Tracing side-chain swaps in a nanobody against a TfoX N-terminal domain protein

The target is a TfoX N-terminal domain-containing protein from Ktedonobacterales, possibly a single domain of it: MALTEKQQQILIQVEQAAQFYPHLEITFRKMFGGGMIYNAGRPIGSLTKQGLSLKLNADDRDLLLQEPGAEPLQHDGEAPSKQYVIVPEQISAEPEQLGPWLERSVSYVLTIPVKPRKKR

The starting nanobody, numbered sequentially along the chain rather than by an antibody scheme: QVQLVESGGGLVQAGGSLRLSCAASGSTFSTLNFGWYRQAPGKERELVAAIIREIEYIYYADSVKGRFTISRDNAKNTVYLQMNSLKPEDTAVYYCAARDPALDTQYWGQGTQVTVSS

Computed backbone of the complex, before any changes:
Amino acid sequence: MALTEKQQQILIQVEQAAQFYPHLEITFRKMFGGGMIYNAGRPIGSLTKQGLSLKLNADDRDLLLQEPGAEPLQHDGEAPSKQYVIVPEQISAEPEQLGPWLERSVSYVLTIPVKPRKKR
Amino acid sequence: QVQLVESGGGLVQAGGSLRLSCAASGSTFSTLNFGWYRQAPGKERELVAAIIREIEYIYYADSVKGRFTISRDNAKNTVYLQMNSLKPEDTAVYYCAARDPALDTQYWGQGTQVTVSS
């Protein structure tokens, strides 16, 4: 499944934004209808028909939602995501604007405990 | 290697229901993400529904929202597509697909025919 032109442009902006933060290990993997964005193997965002989304803690989620066009990631008939927020175009189109949000997402994900695996 | 086997297709009258099943084997089921695609004659294959575990949500195409429901049963290693209020335009071959997030490979089933008569 190929990315749309809009999705390809957003991915370019993510890659450019990540260059400002050399400690980040951003990767992208295609997924149904778009893709997932990872840092060091942990999911931090998605690229779907709804655009770019980032996983954020509660404070940063609330901050981003104040921006015009920001919305929780949501599929039809379901509750809005509690953690993933769609990044509005005025931010995702500008690598210098996007970069701090990538950093906030990565920082949040690093604080999330890894769920215990079965020990049997 | 992941193997996917679809079942549950058939002929149904408009307004009716079918449930498709996709049995998965050959890899750890709980680590996979799944999608249902369909391809009608003369049209391109389209994504209809998906379960994307990493972002904790489910996707539906606009044309099936409110009528189709994707679900998974980890105990049976099976993904389902419940199709309600079927329309003639839903007639297609339906394919199950799976993706392991650790690999850049998408696995496909053989497809199951769904025919909706008016």

All structures and outcomes here are computed, and none has been confirmed by experiment.

It seems that I52W, placed in the starting nanobody, is favorable to predicted binding. The binder's Ile52, in CDR2, rests only on target Met31. Tryptophan keeps that contact, spreads across target Phe32, Gly34, Gly35, Met36 and Thr48, and hydrogen bonds to the backbone of Phe32. Glycines leave the main chain exposed, so a broad, flat ring can lie close against them, and the gain probably comes from covering surface that isoleucine cannot reach. This design becomes the incumbent.

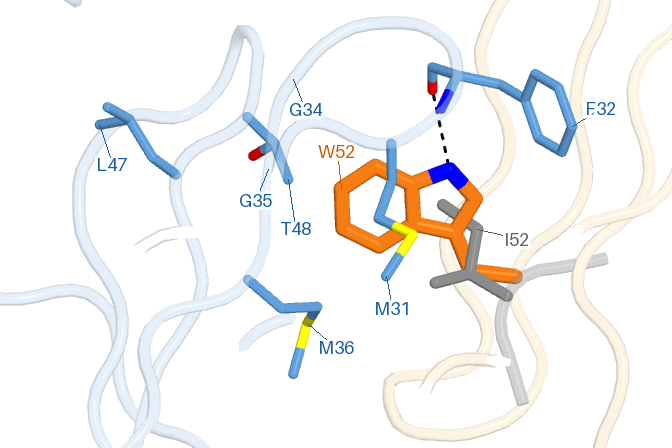
I52W beside target Met31, Phe32, Gly34, Gly35, Met36 and Thr48, with the old side chain in gray, the new one in orange and target residues in blue. Only one of the repeated predictions is pictured each time, with dashes for its possible hydrogen bonds; some don't hold up in repeat predictions, and the text doesn't count them.

The N33M variant is set against the incumbent, and its predicted binding is far inferior. The binder's Asn33, in CDR1, packs against target Phe32, while the methionine version yields no reliable complex. A greasier residue might look like a natural partner for a phenyl ring, but methionine is also longer and may not fit the space. Asparagine stays.

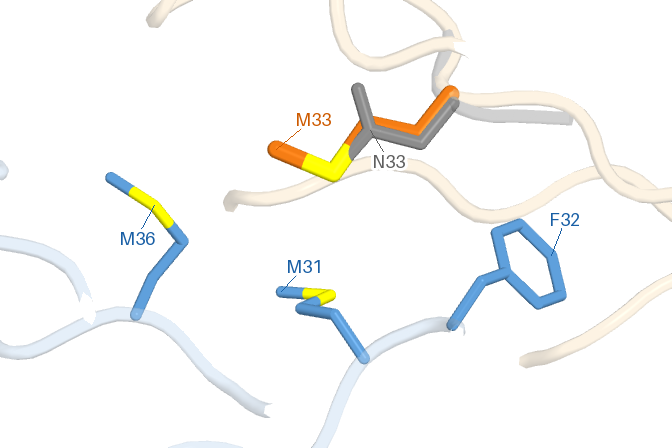
N33M with target Met31, Phe32 and Met36.

Taken on its own, R53A appears binding-neutral in the model. Neither arginine nor alanine at this CDR2 position holds a lasting contact with the target, which is presumably why so large a loss of bulk and charge goes unnoticed. The swap is not adopted.

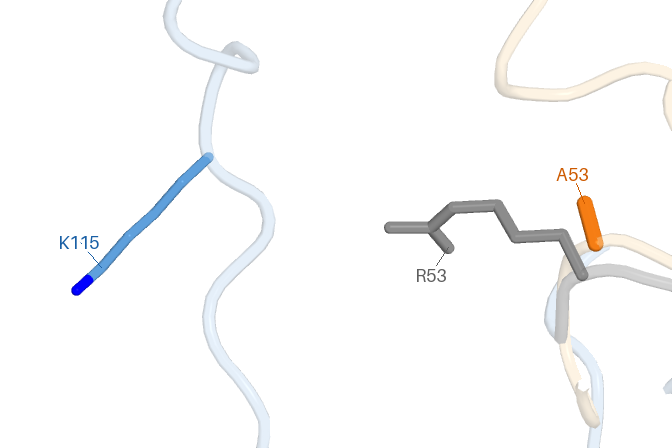
R53A with target Lys115.

For Y57N, the predicted change in binding is a large decrease. The binder's Tyr57, in CDR2, lies against target Thr48 and His75, and with asparagine the nanobody finds no convincing position on the target. The small amide probably cannot replace the packing surface of the ring. The incumbent keeps its tyrosine.

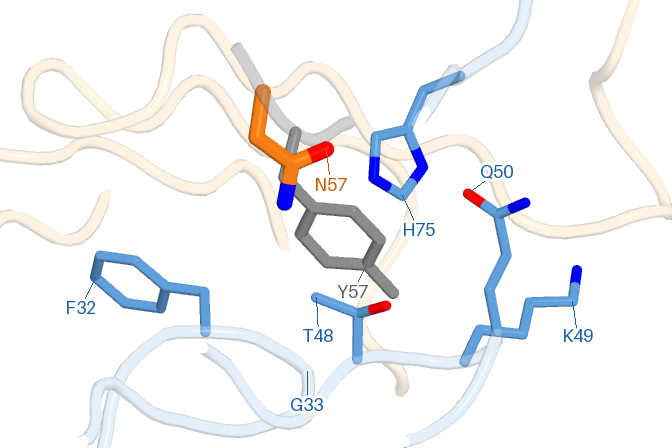
Y57N with nearby target residues, including Thr48, Gln50 and His75.

It seems that I58V, placed in the incumbent, is inconsequential for predicted binding. The binder's Ile58, also in CDR2, only grazes target His75 and Glu78, and valine grazes just His75. Elsewhere, a backbone hydrogen bond from binder Pro101 to target Tyr38 drops out at no evident cost. Such light contact apparently leaves little riding on one methyl group, and isoleucine remains.

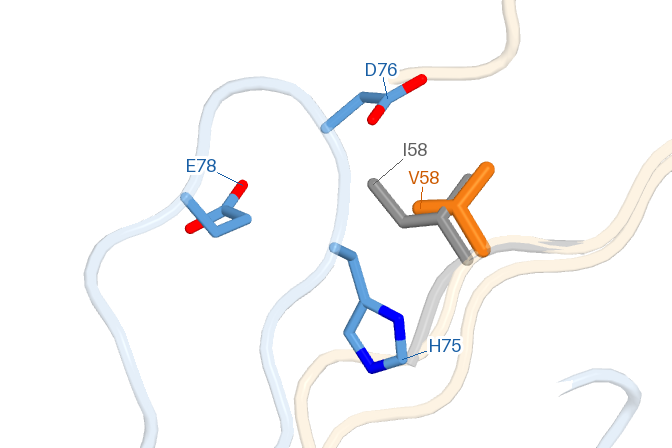
I58V with target His75, Asp76 and Glu78.

The I58L variant is compared with the incumbent, and its computed binding is essentially indistinguishable. Leucine brushes target His75 and Glu78 much as isoleucine does. Together with the valine result, this suggests that the position sits at the rim of the interface, where aliphatic shape matters little. The incumbent is unchanged.

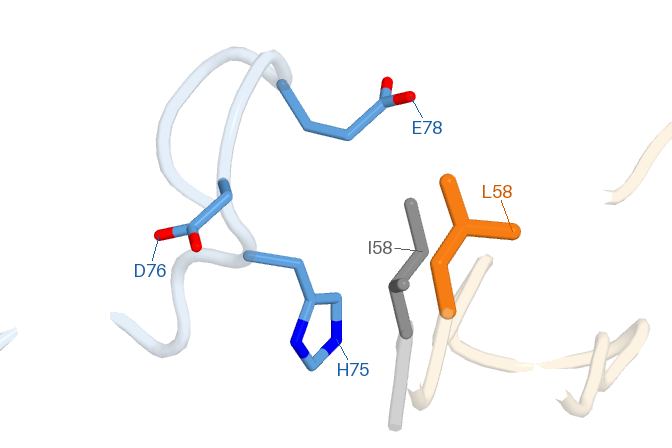
I58L with target His75, Asp76 and Glu78.

By itself, G35S appears to disfavor binding strongly in the prediction. The binder's Gly35, in CDR1, makes only faint contact with target Phe32, yet serine leaves no trustworthy model of the complex. That ring is surrounded by binder Asn33, Tyr37, Leu47, Ala50 and Arg99, and my reading is that glycine supplies the empty space it sits in. A residue can matter for the room it leaves, so a light contact need not mean a tolerant position. Glycine is retained.

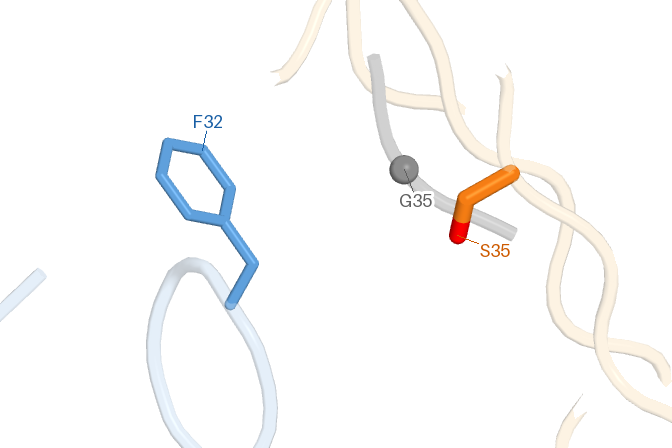
G35S with target Phe32.

With E54T, the computed effect on binding is a steep drop. The binder's Glu54, in CDR2, packs against target Met36, Pro43 and Tyr84, forms a salt bridge with Lys55 and hydrogen bonds to Tyr84. The threonine variant cannot be placed with confidence. Being short and uncharged, threonine cannot form the salt bridge and is unlikely to reach the tyrosine, though the swap does not tell us which loss matters most. Glutamate stays.

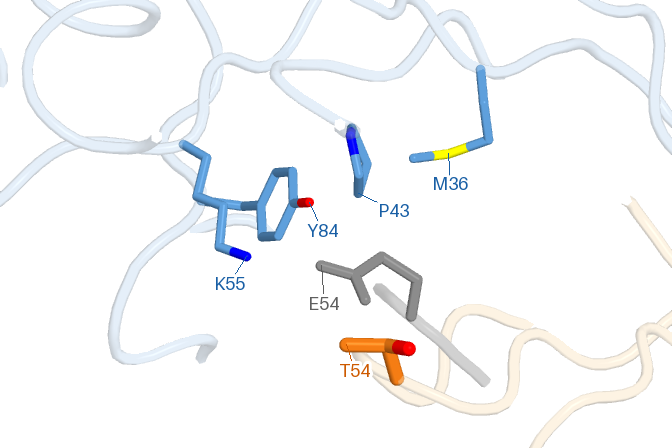
E54T, with the variant laid onto the earlier design's pose, beside target Met36, Pro43, Lys55 and Tyr84.

It seems that T28A makes no real difference to the incumbent's predicted binding. This CDR1 position has no persistent contact with the target as either threonine or alanine, so the hydroxyl probably has no partner there to lose. The swap is left behind.

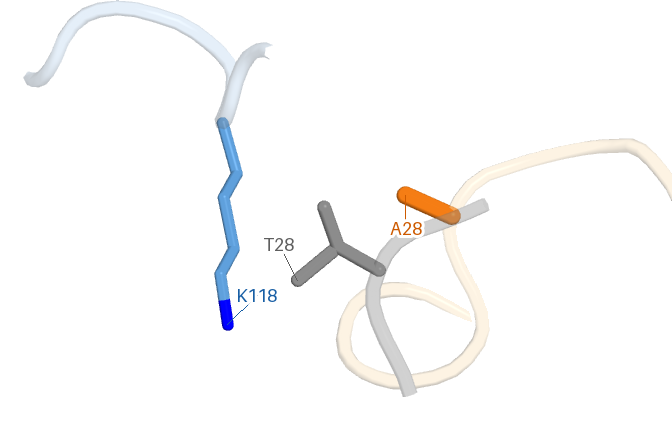
T28A with target Lys118.

The Y59E variant is set against the incumbent, and its predicted binding is superior. The binder's Tyr59, in CDR2, sits on target Gly33, whereas glutamate lies against target Lys49. An acid beside a lysine is electrostatically sensible, although the model shows packing rather than a salt bridge. The surroundings shift too: binder Tyr57 picks up target Leu73, while binder Trp52 loses its hydrogen bond to the Phe32 backbone, Ala97 its contact with Phe32, and Pro101 its backbone bond to Tyr38. With that mixture of gains and losses, the contacts do not fully explain the improvement. This design, carrying I52W and Y59E, is the new incumbent.

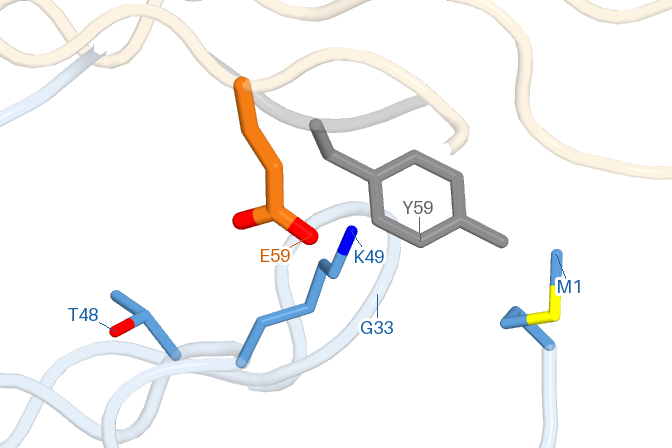
Y59E with target Met1, Gly33, Thr48 and Lys49.

Tried alone in this new background, Y57N appears to disfavor binding in the model. The binder's Tyr57 now spans target Thr48, Gln50, Leu73, Gln74 and His75, while asparagine only skims Thr48, Gln50 and His75. The complex holds together this time, and binder Trp52 regains its hydrogen bond to target Phe32 as Ala97 returns to that ring, but neither makes up the difference. The penalty is milder than before, yet both results point to a need for the broad tyrosine side chain, which is kept.

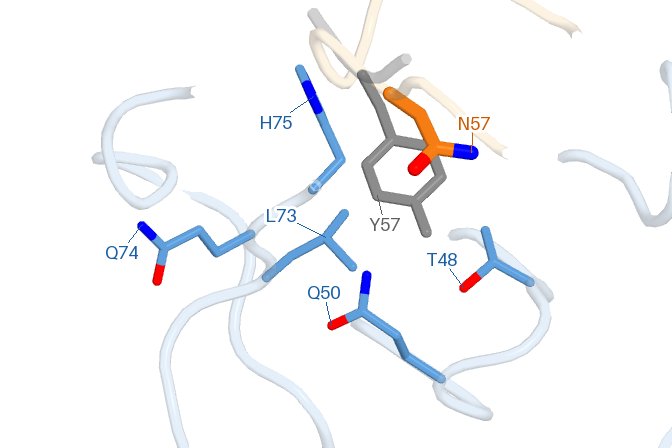
Y57N with target Thr48, Gln50, Leu73, Gln74 and His75.

For P101Q, the predicted change in binding is a large increase. The binder's Pro101, in CDR3, holds the target through a backbone hydrogen bond to Arg29. Glutamine preserves that bond, packs against target Met31 and hydrogen bonds to Tyr38, while binder Glu59 slips off target Lys49. A slender, flexible side chain with a polar tip seems well suited here, since its stem can lie along the methionine while its amide is free to meet a polar partner. P101Q joins I52W and Y59E in the incumbent.

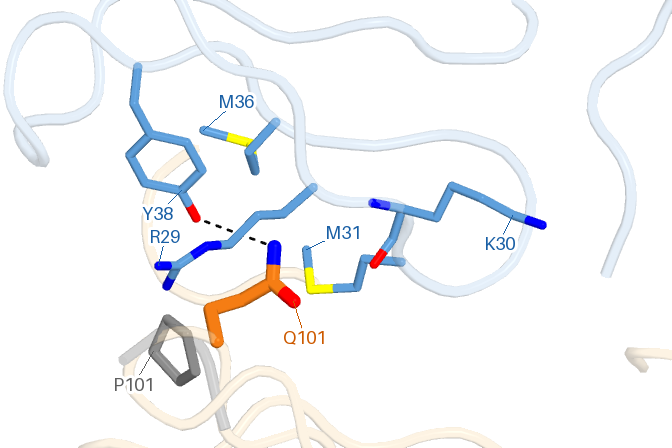
P101Q with target Arg29, Lys30, Met31, Met36 and Tyr38.

It seems that Q101Y, placed in the incumbent, is highly unfavorable to predicted binding. Tyrosine makes backbone hydrogen bonds to target Arg29 and Tyr38, but glutamine's packing on Met31 is gone. The disturbance also spreads, with binder Trp52 leaving target Thr48 and binder Arg99 leaving Phe32. The rigid ring probably cannot settle where glutamine does and nudges its neighbors out of place, so the earlier gain looks like a matter of fit more than added size. Glutamine remains.

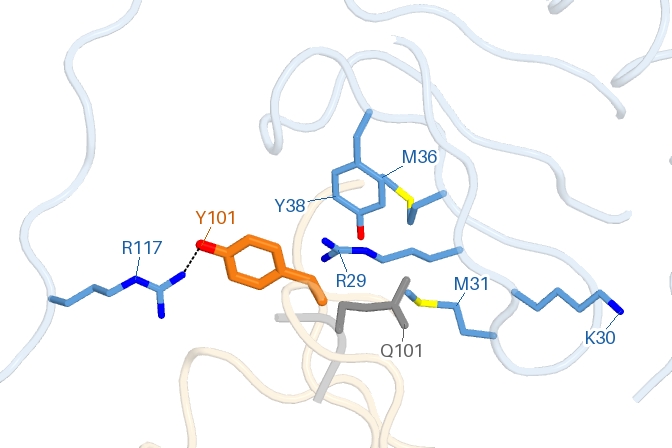
Q101Y with nearby target residues, including Arg29, Met31 and Tyr38.

The R99K variant is weighed against the incumbent, and its modelled binding is inferior. The binder's Arg99, in CDR3, hydrogen bonds to the backbone of target Lys30 and packs on Met31 and Phe32. Lysine keeps the bond and the Met31 contact, but leans on Lys30 instead of Phe32. Binder Gln101 also loses its hold on target Met31 and Tyr38, although Glu59 returns to target Lys49. Since the charge is unchanged, what counts is probably arginine's reach and its flat guanidinium group, a good partner for an aromatic ring. Arginine is kept.

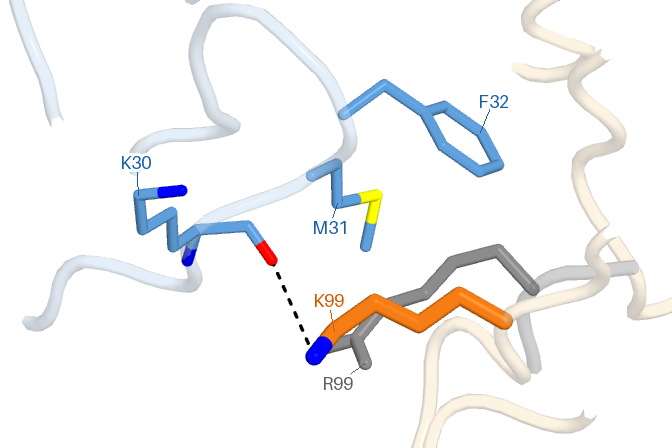
R99K with target Lys30, Met31 and Phe32.

Taken on its own, I55F appears to disfavor binding sharply in the computed complex. The binder's Ile55, in CDR2, nestles among target Met36, Ser46, Leu73 and Tyr84, whereas phenylalanine merely brushes His75. Next door, binder Glu54 loses its packing on target Met36, its salt bridge to Lys55 and its hydrogen bond to Tyr84. Contacts gained elsewhere do not compensate: binder Tyr37 with target Met1, Trp52 with the Phe32 backbone, and Glu59 with Lys49. The ring is probably too large for the hollow and dislodges this part of the loop. The swap is dropped.

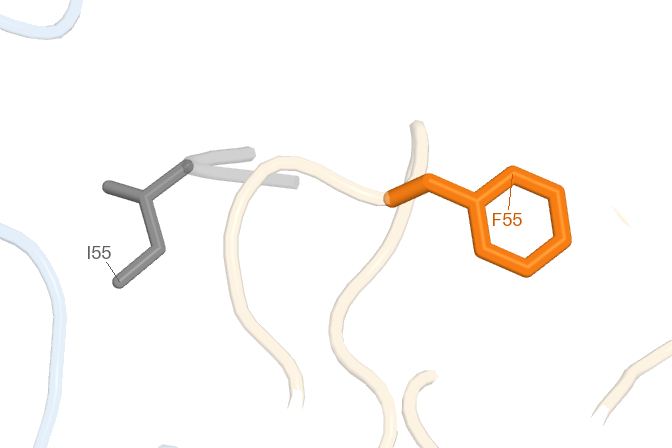
I55F, with the old binder laid onto the new pose and no target residue close enough to be drawn.

With T28S, the prediction shows no appreciable change in binding. The binder's Thr28 at most brushes target Arg120, and serine makes no stable contact. As with alanine, this CDR1 position appears too peripheral to matter, and threonine stays.

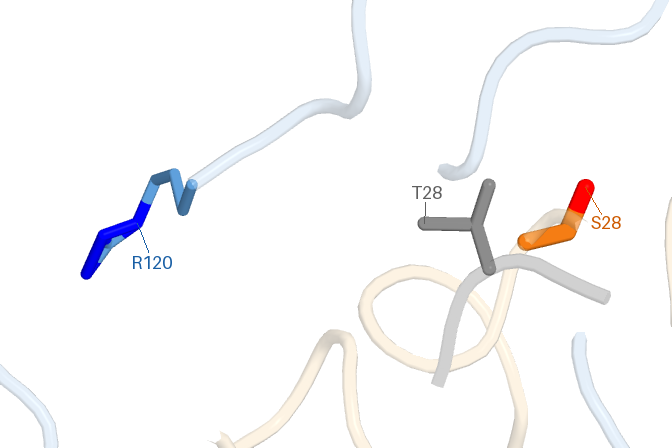
T28S with target Arg120.

It seems that I55E, placed in the incumbent, is very unfavorable to predicted binding. Where the binder's Ile55 packs against target Met36, Ser46, Leu73 and Tyr84, glutamate gives no dependable arrangement of the two proteins. Burying a charge in this largely nonpolar hollow, right beside binder Glu54, is likely to be costly. Read with the phenylalanine result, this suggests that the site needs a side chain both hydrophobic and compact. Isoleucine is retained.

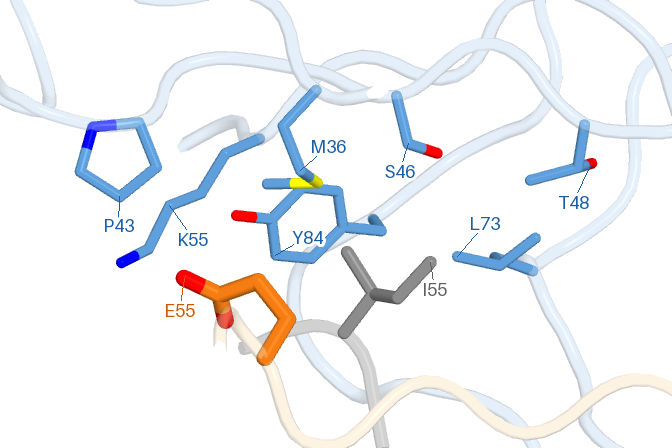
I55E with nearby target residues, including Met36, Ser46, Leu73 and Tyr84.

The best design overall carries I52W, Y59E and P101Q. Its predicted binding is far better than that of the starting nanobody, and its interface is modelled with confidence.

Its sequence is: QVQLVESGGGLVQAGGSLRLSCAASGSTFSTLNFGWYRQAPGKERELVAAIWREIEYIEYADSVKGRFTISRDNAKNTVYLQMNSLKPEDTAVYYCAARDQALDTQYWGQGTQVTVSS

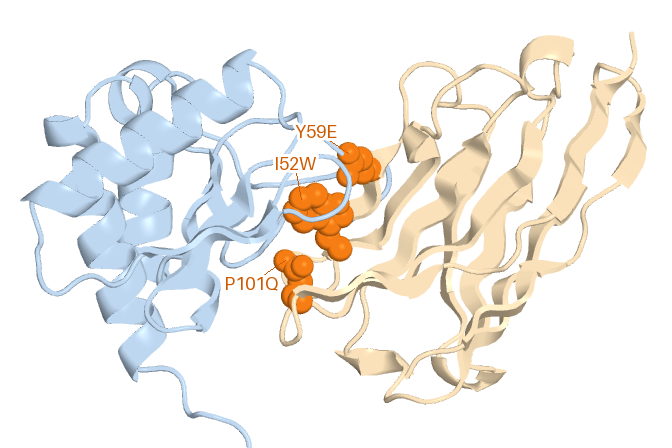
The whole final complex, with the target in pale blue, the binder in pale orange and the side chains that differ from the start as orange spheres.

The predictions favor a binder that wraps the target's Met31 and Phe32 loop closely while leaving room for the phenyl ring. On the binder, that means a small Asn33, no side chain at Gly35, a broad aromatic at Trp52 and arginine rather than lysine at 99. Binder Tyr37, Leu47 and Ala50 also line this site, but are untested. At binder position 101, the preference is for a flexible polar glutamine that reaches target Met31 and Tyr38 while its backbone holds Arg29.

Along the rest of CDR2, the models favor the long acid of Glu54 facing target Lys55 and Tyr84, the compact hydrophobe Ile55 against target Met36, Ser46, Leu73 and Tyr84, and the ring of Tyr57 across target Thr48, Gln50, Leu73 and His75. Glutamate is preferred to tyrosine at binder position 59, though its partner varies, and in the final complex it hydrogen bonds to the backbone of target Gly33. Binder positions 28, 53 and 58 are indifferent to the swaps tried. What the predictions argue against is added bulk at binder positions 33 and 35, a large ring at 55 or 101, an acid at 55, and short polar replacements at 54 or 57.